# Tuning an antibody against TON_0641

The target is UPF0235 protein TON_0641 from Thermococcus onnurineus.

Target sequence: MKFIRETKDGAVILLYVQPKAKKNEIEGVDEWRGRLKVKIKAPPVEGKANKEVVRFFSKMLGTEVEIIRGGTSREKDLLVKGFSSKEVLKKLGL

Starting antibody Fv, with heavy (HC) and light (LC) chains each numbered sequentially: VH: QVQLQESGPGLVKPSETLSLTCTVSGFSVRDADWHWVRQAPGKGLEWLGVIEYDGDTHYNTPFTSRLTISVDTSKNQFSLKLSSVTAADTAVYYCAREKNLYLEHWGQGTLVTVSS VL: EIVLTQSPDFQSVTPKEKVTITCRASQSIGRLLHWYQQKPDQSPKLLIKHATSLLSGIPSRFSGSGSGTDFTLTINSLEAEDAATYYCQQTAEYPYTFGQGTKLEIK

A model of the two together, with the target as the first chain:
């Protein structure tokens, strides 16, 4: 999967974030960008969108996540601590 | 420096409404999820509810009919109202700020006694 | 609703001993479990977030482990200042819930 990679600290998910959605949801894989498309209900204010991304994925994956790159960008890299990329893919249902 | 400070009457009569305010300084009340937690004397911590940054509220099951949590953005405060109180509602009440699904910052707590 | 059951309810311990406190969840909560310390007449203080992550400024003698339903807080060389009540909390789903608490006293 192009949108996820293994690191020694966990798995990193490459996201493409679409703010101002009605609900949080994973739309699918953008194969051209190599990123997972996600709709986020927060307004396009940096701190609120990032907070909502972190909350959404933390609850879905059952673990701490952190935006490690792209804090002001729609392209965000999300570290999932303590899980392998295989475990993360299983939890995402992909 | 984020600081949370509970305020309100320390004594409330049975059947009346307990009303508390948490004043937030050093941080915007609009940018976090805000919780109320209480602790009866000598007892454990009891989660009461939350108001999320978007205004959605979630209350612990025993309190769904009596509890209201609200935000006043102009005063940078959030509040708790608990109606129809009894002696069982005597407790220290804490306000708290959630960060990434844990309660990182807490107020000092305020004792509310329900007594006739 | 997710019930958290701590064990033991109370323990009297000698300084420098290793202390283990457990928290068991009634259903799987992943690692969305957090540990708080509360000293008499004080607010709770977060020690460990997300089961295993030690907060900045918390002594390294504290550690957390576990995932799913079974979690442990360990104090590897108890100090007198660690006399307190310890609570676990889950934030996997509303309503958020706390364990009943574990009180540690120094002999």
């Amino acid at each position: 999967m192009k949108f996820i990679r293994e690191t020694k600290d966990g798995a990193v998910i490459l996201l493409y974030v679409q703010p101002k959605a009605k609900k949080n949801e994973i739309e699918g894989v953008d194969e051209w960008r190599g990123r997972l498309k996600v709709k986020i209900k927060a307004p396009p204010v940096e701190g609120k969108a990032n907070k909502e991304v972190v909350r959404f994925f933390s609850k879905m994956l059952g673990t701490e996540v952190e935006i490690i790159r792209g804090g002001t960008s729609r392209e965000k890299d999300l570290l999932v601590k303590g899980f392998s990329s295989k475990e993360v893919l299983k939890k995402l249902g992909l | 420096q984020v600081q949370l400070q509970e305020s309100g009457p320390g004594l409330v009569k049975p059947s009346e409404t307990l009303s508390l305010t948490c004043t937030v300084s050093g941080f915007s009340v609009r940018d976090a999820d805000w919780h109320w937690v209480r602790q009866a004397p000598g007892k454990g911590l009891e989660w009461l509810g939350v108001i999320e940054y978007d205004g959605d509220t979630h209350y612990n099951t025993p309190f769904t009919s009596r509890l209201t949590i609200s935000v006043d953005t102009s005063k940078n405060q959030f509040s708790l109202k608990l109606s129809s109180v009894t002696a069982a509602d005597t407790a220290v009440y804490y306000c708290a700020r959630e960060k990434n699904l844990y309660l990182e910052h807490w107020g000092q707590g305020t004792l509310v006694t329900v007594s006739s | 609703e997710i019930v958290l059951t701590q064990s033991p309810d109370f323990q009297s311990v000698t300084p420098k001993e290793k202390v283990t406190i457990t928290c068991r969840a009634s259903q799987s909560i992943g690692r969305l479990l957090h540990w708080y310390q509360q000293k008499p007449d004080q607010s709770p203080k977060l020690l460990i977030k997300h089961a295993t992550s030690l907060l900045s400024g918390i002594p390294s003698r504290f550690s957390g482990s576990g995932s799913g339903t079974d979690f442990t807080l360990t104090i590897n060389s108890l100090e007198a200042e660690d006399a307190a009540t310890y609570y676990c909390q889950q934030t996997a789903e509303y309503p958020y819930t706390f364990g009943q608490g574990t009180k540690l006293e120094i002999k």

Every structure and every shift in binding here is a prediction, not a measurement.

## The HC CDR1 and LC CDR3 edges

What does HC D31E do?

Result: Computed binding holds steady. HC Asp31 forms a salt bridge with target Lys48, while the longer glutamate loses it and sits near the like-charged target Glu46. The contacts don't explain why this costs so little. The starting design remains the reference, the best so far.

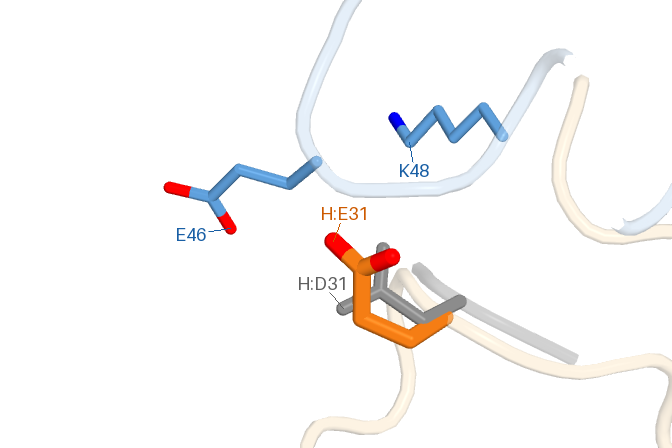
HC D31E beside target Glu46 and Lys48, with the old side chain gray, the new one orange and target residues blue. Each close-up shows one of several predicted models, with close polar atoms joined by dashes; the text counts only contacts that most of the models share.

How does LC Y96Q fare?

Result: Computed binding stays about level, and the change is dropped. LC Tyr96 only grazes target Lys59, and glutamine makes no lasting contact, so there was probably little to lose.

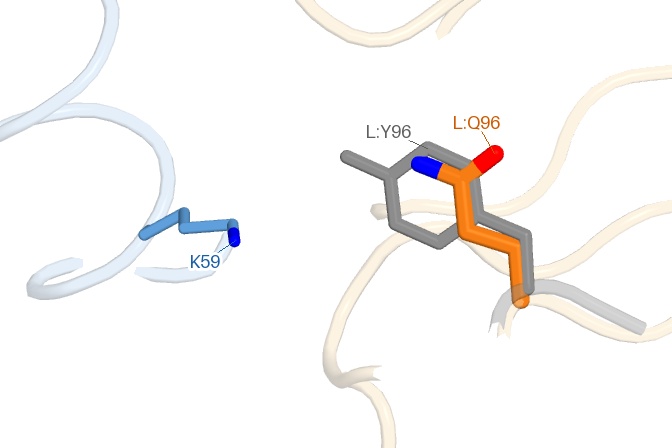
LC Y96Q with target Lys59.

What about LC A92L?

Result: Computed binding is essentially unchanged, so alanine stays. Both side chains merely brush target Lys59. Elsewhere, HC Asp33 gains packing against target Lys51 while HC Leu101 loses it against target Ser58, possibly an even trade.

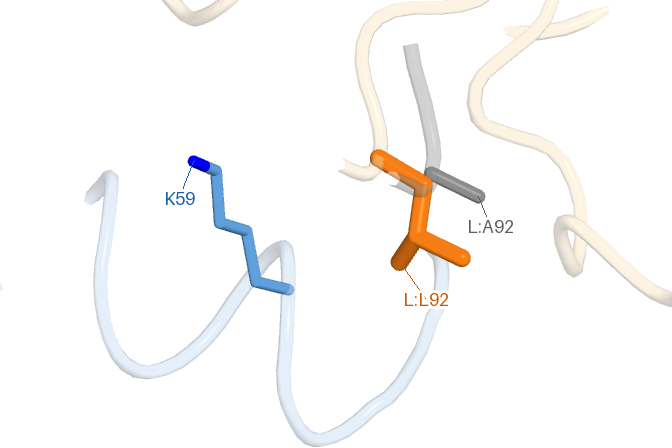
LC A92L with target Lys59.

## Around target Glu52 and Glu64

What happens with HC Y53Q/N100H and LC K49Q?

Result: Computed binding goes down, and the reference stands. The antibody shifts to a different pose. HC Tyr53 had packed against and hydrogen-bonded to target Glu52, and HC Asn100 had skimmed target Val54 and Glu64. Neither replacement holds a contact. LC Gln49, lacking lysine's charge, loses the salt bridge to target Glu64. Any of these losses could contribute.

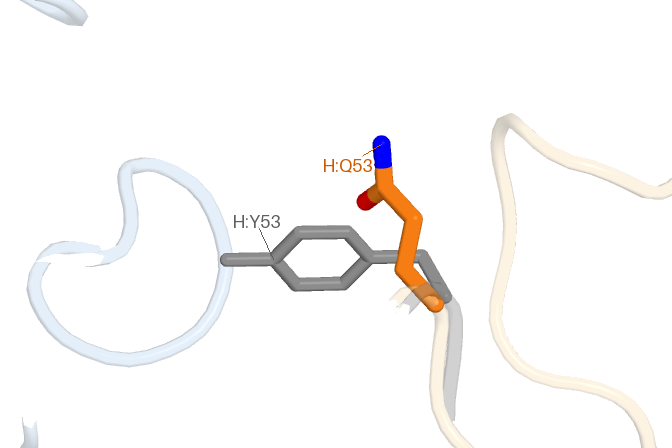
HC Y53Q, with the old binder overlaid on the new pose and no target residue near enough to draw.

How do HC D31Y/Y53W and LC L32Y perform together?

Result: Computed binding goes down sharply, and none is kept. In the reference, HC Asp31 pairs with target Lys48, HC Tyr53 meets target Glu52, and LC Leu32 rests on target Gly62 and Thr63. The bulkier rings may not fit, but the variant cannot be placed reliably enough to tell.

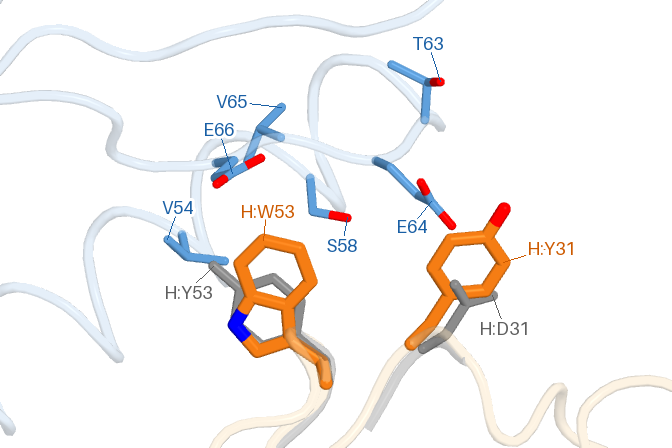
HC D31Y/Y53W, with the old binder overlaid on the new pose, showing target Val54, Ser58, Thr63, Glu64, Val65 and Glu66.

## The HC loops and the target's charged patch

Where does HC E52R/D56E lead?

Result: Computed binding goes up, making this the new reference. HC Glu52 had a salt bridge with target Arg55. Arginine instead pairs with target Glu52 and lies against Arg55, despite the nearby positive charges of that residue and target Lys41. HC Asp56 had no stable contact, whereas the longer Glu56 reaches Lys41, perhaps easing the repulsion.

Meanwhile, LC Tyr96 gains a hydrogen bond to target Arg55, HC Asp33 loses its salt bridge with target Lys51, and LC Leu32 loses packing against target Thr63. This round cannot divide the credit between the changes.

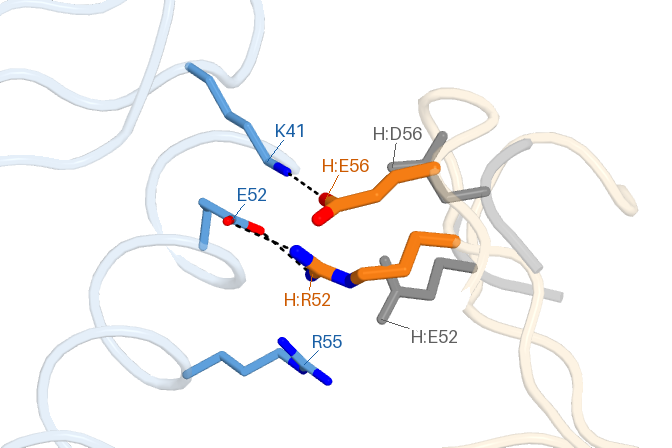
HC E52R/D56E among target Lys41, Glu52 and Arg55.

What is the effect of HC D31S/R52E?

Result: Computed binding goes down, so both are discarded. HC Ser31 hydrogen-bonds to target Glu46, replacing aspartate's salt bridge with target Lys48 and backbone hydrogen bond with Lys51. HC Glu52 pairs with target Arg55 again, giving up arginine's link to target Glu52. HC Asp33 regains target Lys51, but HC Asp54 and Glu98 lose their salt bridges to target Lys41 and Arg55, respectively. The wider charge network seems to suffer.

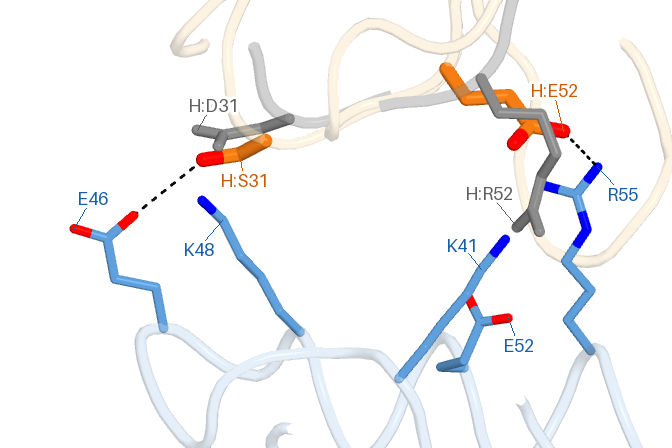
HC D31S/R52E with target Lys41, Glu46, Lys48, Glu52 and Arg55.

What comes of HC R30S/T57K with LC I29V?

Result: Computed binding goes up slightly, and all three join the reference. HC position 30 brushes target Lys48 either way, HC position 57 has no lasting contact, and LC Val29 loses isoleucine's faint touch on target Gly62. These contacts don't explain the gain.

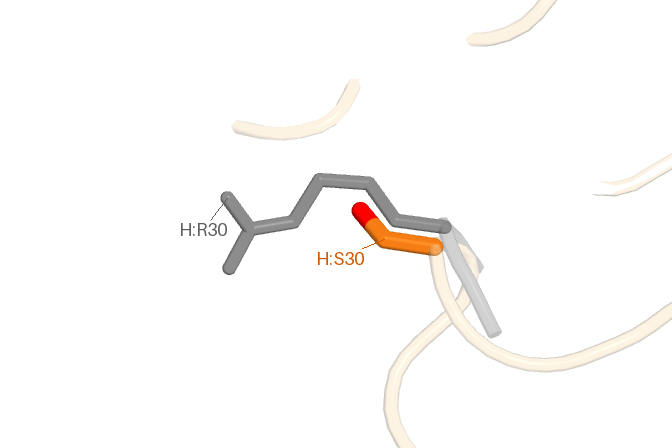
HC R30S, with no target residue near enough to draw.

## Along the target helix, from Arg55 to Lys59

How does HC D33I/L101A turn out?

Result: Computed binding goes down steeply, leaving the reference in place. HC Asp33 had a salt bridge to target Arg55, and HC Leu101 lay across target Arg55, Ser58 and Lys59. No dependable pose emerges for the variant. Removing both a charge and a broad nonpolar contact plausibly undermines the hold on this helix.

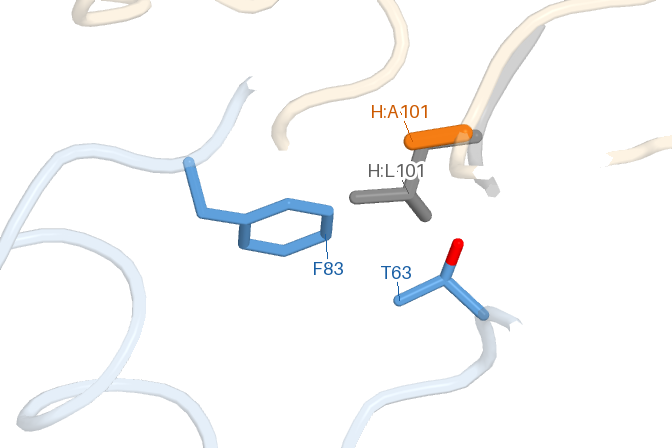
HC L101A, with the old binder overlaid on the new pose, showing target Thr63 and Phe83.

What does LC Y96F do?

Result: Computed binding goes up, and phenylalanine enters the reference. LC Tyr96 had been hydrogen-bonding to target Arg55 and Lys59. Without the hydroxyl, the ring only grazes Arg55, while LC Ala92 gains a backbone hydrogen bond to Lys59. Glutamine, tried on an earlier reference, also removed that hydroxyl without benefit, so the retained ring or the changed surroundings may matter.

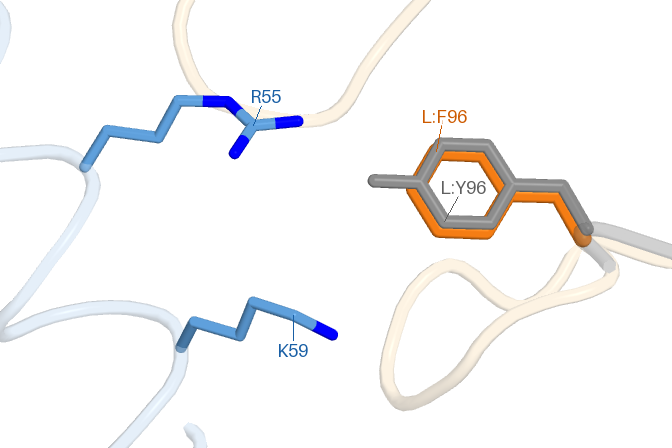
LC Y96F with target Arg55 and Lys59.

And LC A92Y?

Result: Computed binding goes down, and alanine is retained. The backbone hydrogen bond to target Lys59 survives, but the ring adds no contact, and HC Asp54 loses packing against target Lys41. Leucine was tolerated earlier, so size alone is an incomplete explanation.

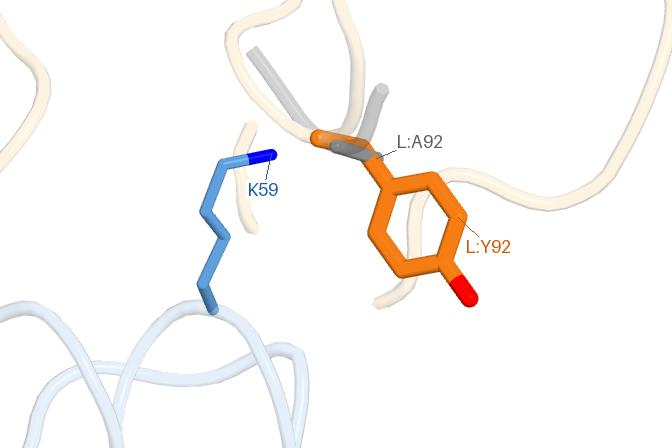
LC A92Y with target Lys59.

## HC CDR2 and target Lys41

What follows from HC R52I/Y53D with LC A92W?

Result: Computed binding goes down a long way, and the set is dropped. HC Ile52 scarcely reaches target Arg55, and HC Asp53 pairs with target Lys51, so both positions abandon target Glu52. LC Trp92 keeps the backbone bond to target Lys59, while HC Asp54 again loses packing against target Lys41. Gains elsewhere, including HC Asp33 pairing with Lys51, apparently cannot compensate. Losing target Glu52 is a plausible cause, though not isolated here.

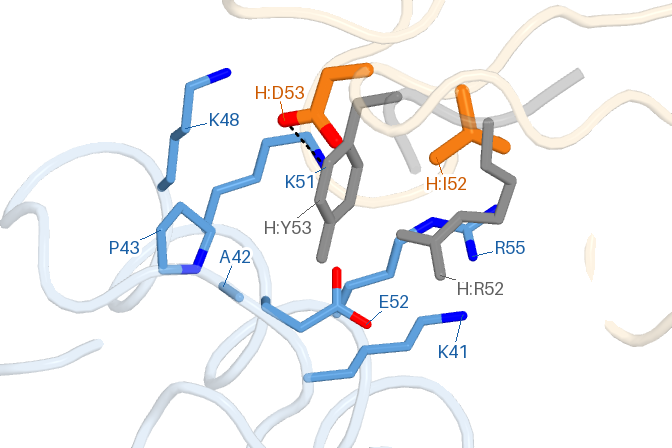
HC R52I/Y53D with target Lys41, Ala42, Pro43, Lys48, Lys51, Glu52 and Arg55.

How about HC R52E/E56D with LC V29I?

Result: Computed binding goes down, and the reference is unchanged. HC Glu52 forms salt bridges with target Lys41 and Arg55, HC Asp56 keeps the one with Lys41, and LC position 29 grazes target Gly62 either way. The charges look well matched, but arginine's pairing with target Glu52 disappears, as does that of HC Asp31 with target Lys48. Those links may be worth more.

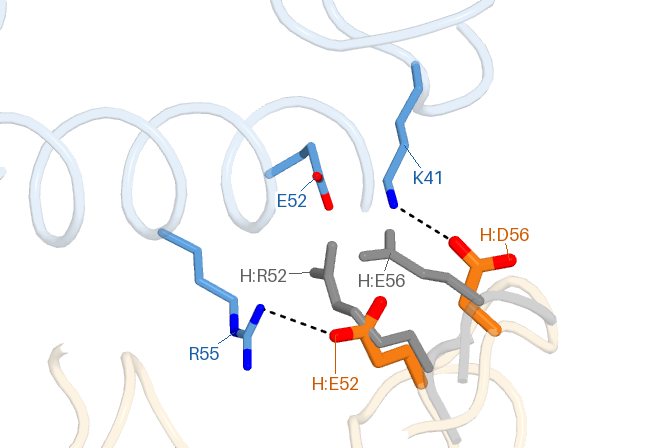
HC R52E/E56D with target Lys41, Glu52 and Arg55.

## LC CDR1 and the target's Gly62 loop

What happens with LC R31H?

Result: Computed binding goes down, so arginine stays. Histidine preserves the backbone-to-backbone hydrogen bond with target Gly62 and the packing against Thr63, and adds contact with target Phe83. The contacts leave the decline unexplained.

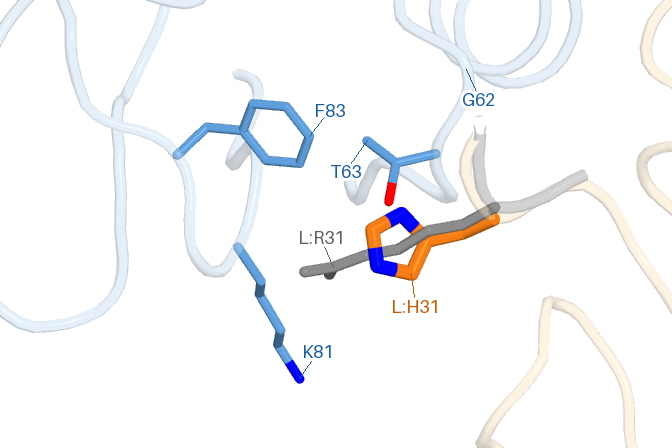
LC R31H with target Gly62, Thr63, Lys81 and Phe83.

## The whole interface

The best design carries HC R30S/E52R/D56E/T57K and LC I29V/Y96F. Its computed binding is far above the start's, and its interface is confidently predicted.

Final sequence: VH: QVQLQESGPGLVKPSETLSLTCTVSGFSVSDADWHWVRQAPGKGLEWLGVIRYDGEKHYNTPFTSRLTISVDTSKNQFSLKLSSVTAADTAVYYCAREKNLYLEHWGQGTLVTVSS VL: EIVLTQSPDFQSVTPKEKVTITCRASQSVGRLLHWYQQKPDQSPKLLIKHATSLLSGIPSRFSGSGSGTDFTLTINSLEAEDAATYYCQQTAEYPFTFGQGTKLEIK

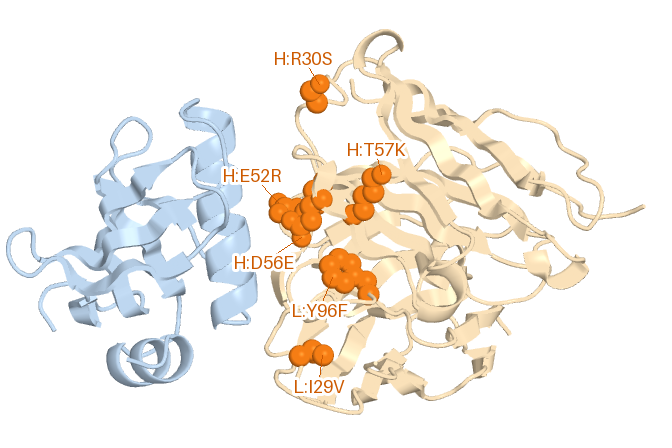
The final complex, with the target pale blue, the binder pale orange and side chains that differ from the start as orange spheres.

The predictions favor acids facing the target's positive residues: HC Asp31 at Lys48, HC Asp33 and Glu98 at Arg55, and HC Asp54 and Glu56 at Lys41. They also favor partners for the target's acids, with HC Arg52 and Tyr53 at Glu52 and LC Lys49 at Glu64. Every round replacing HC Arg52 lowers computed binding, though always alongside other changes.

For packing, the favored design keeps leucines at HC 101, against the target helix, and LC 32, against the adjoining loop. Single changes support phenylalanine over tyrosine at LC 96, alanine over tyrosine at LC 92, and arginine over histidine at LC 31.

The combinations to avoid are those that abandon target Glu52, remove HC Asp33 and Leu101 together, or introduce several larger aromatic side chains at once.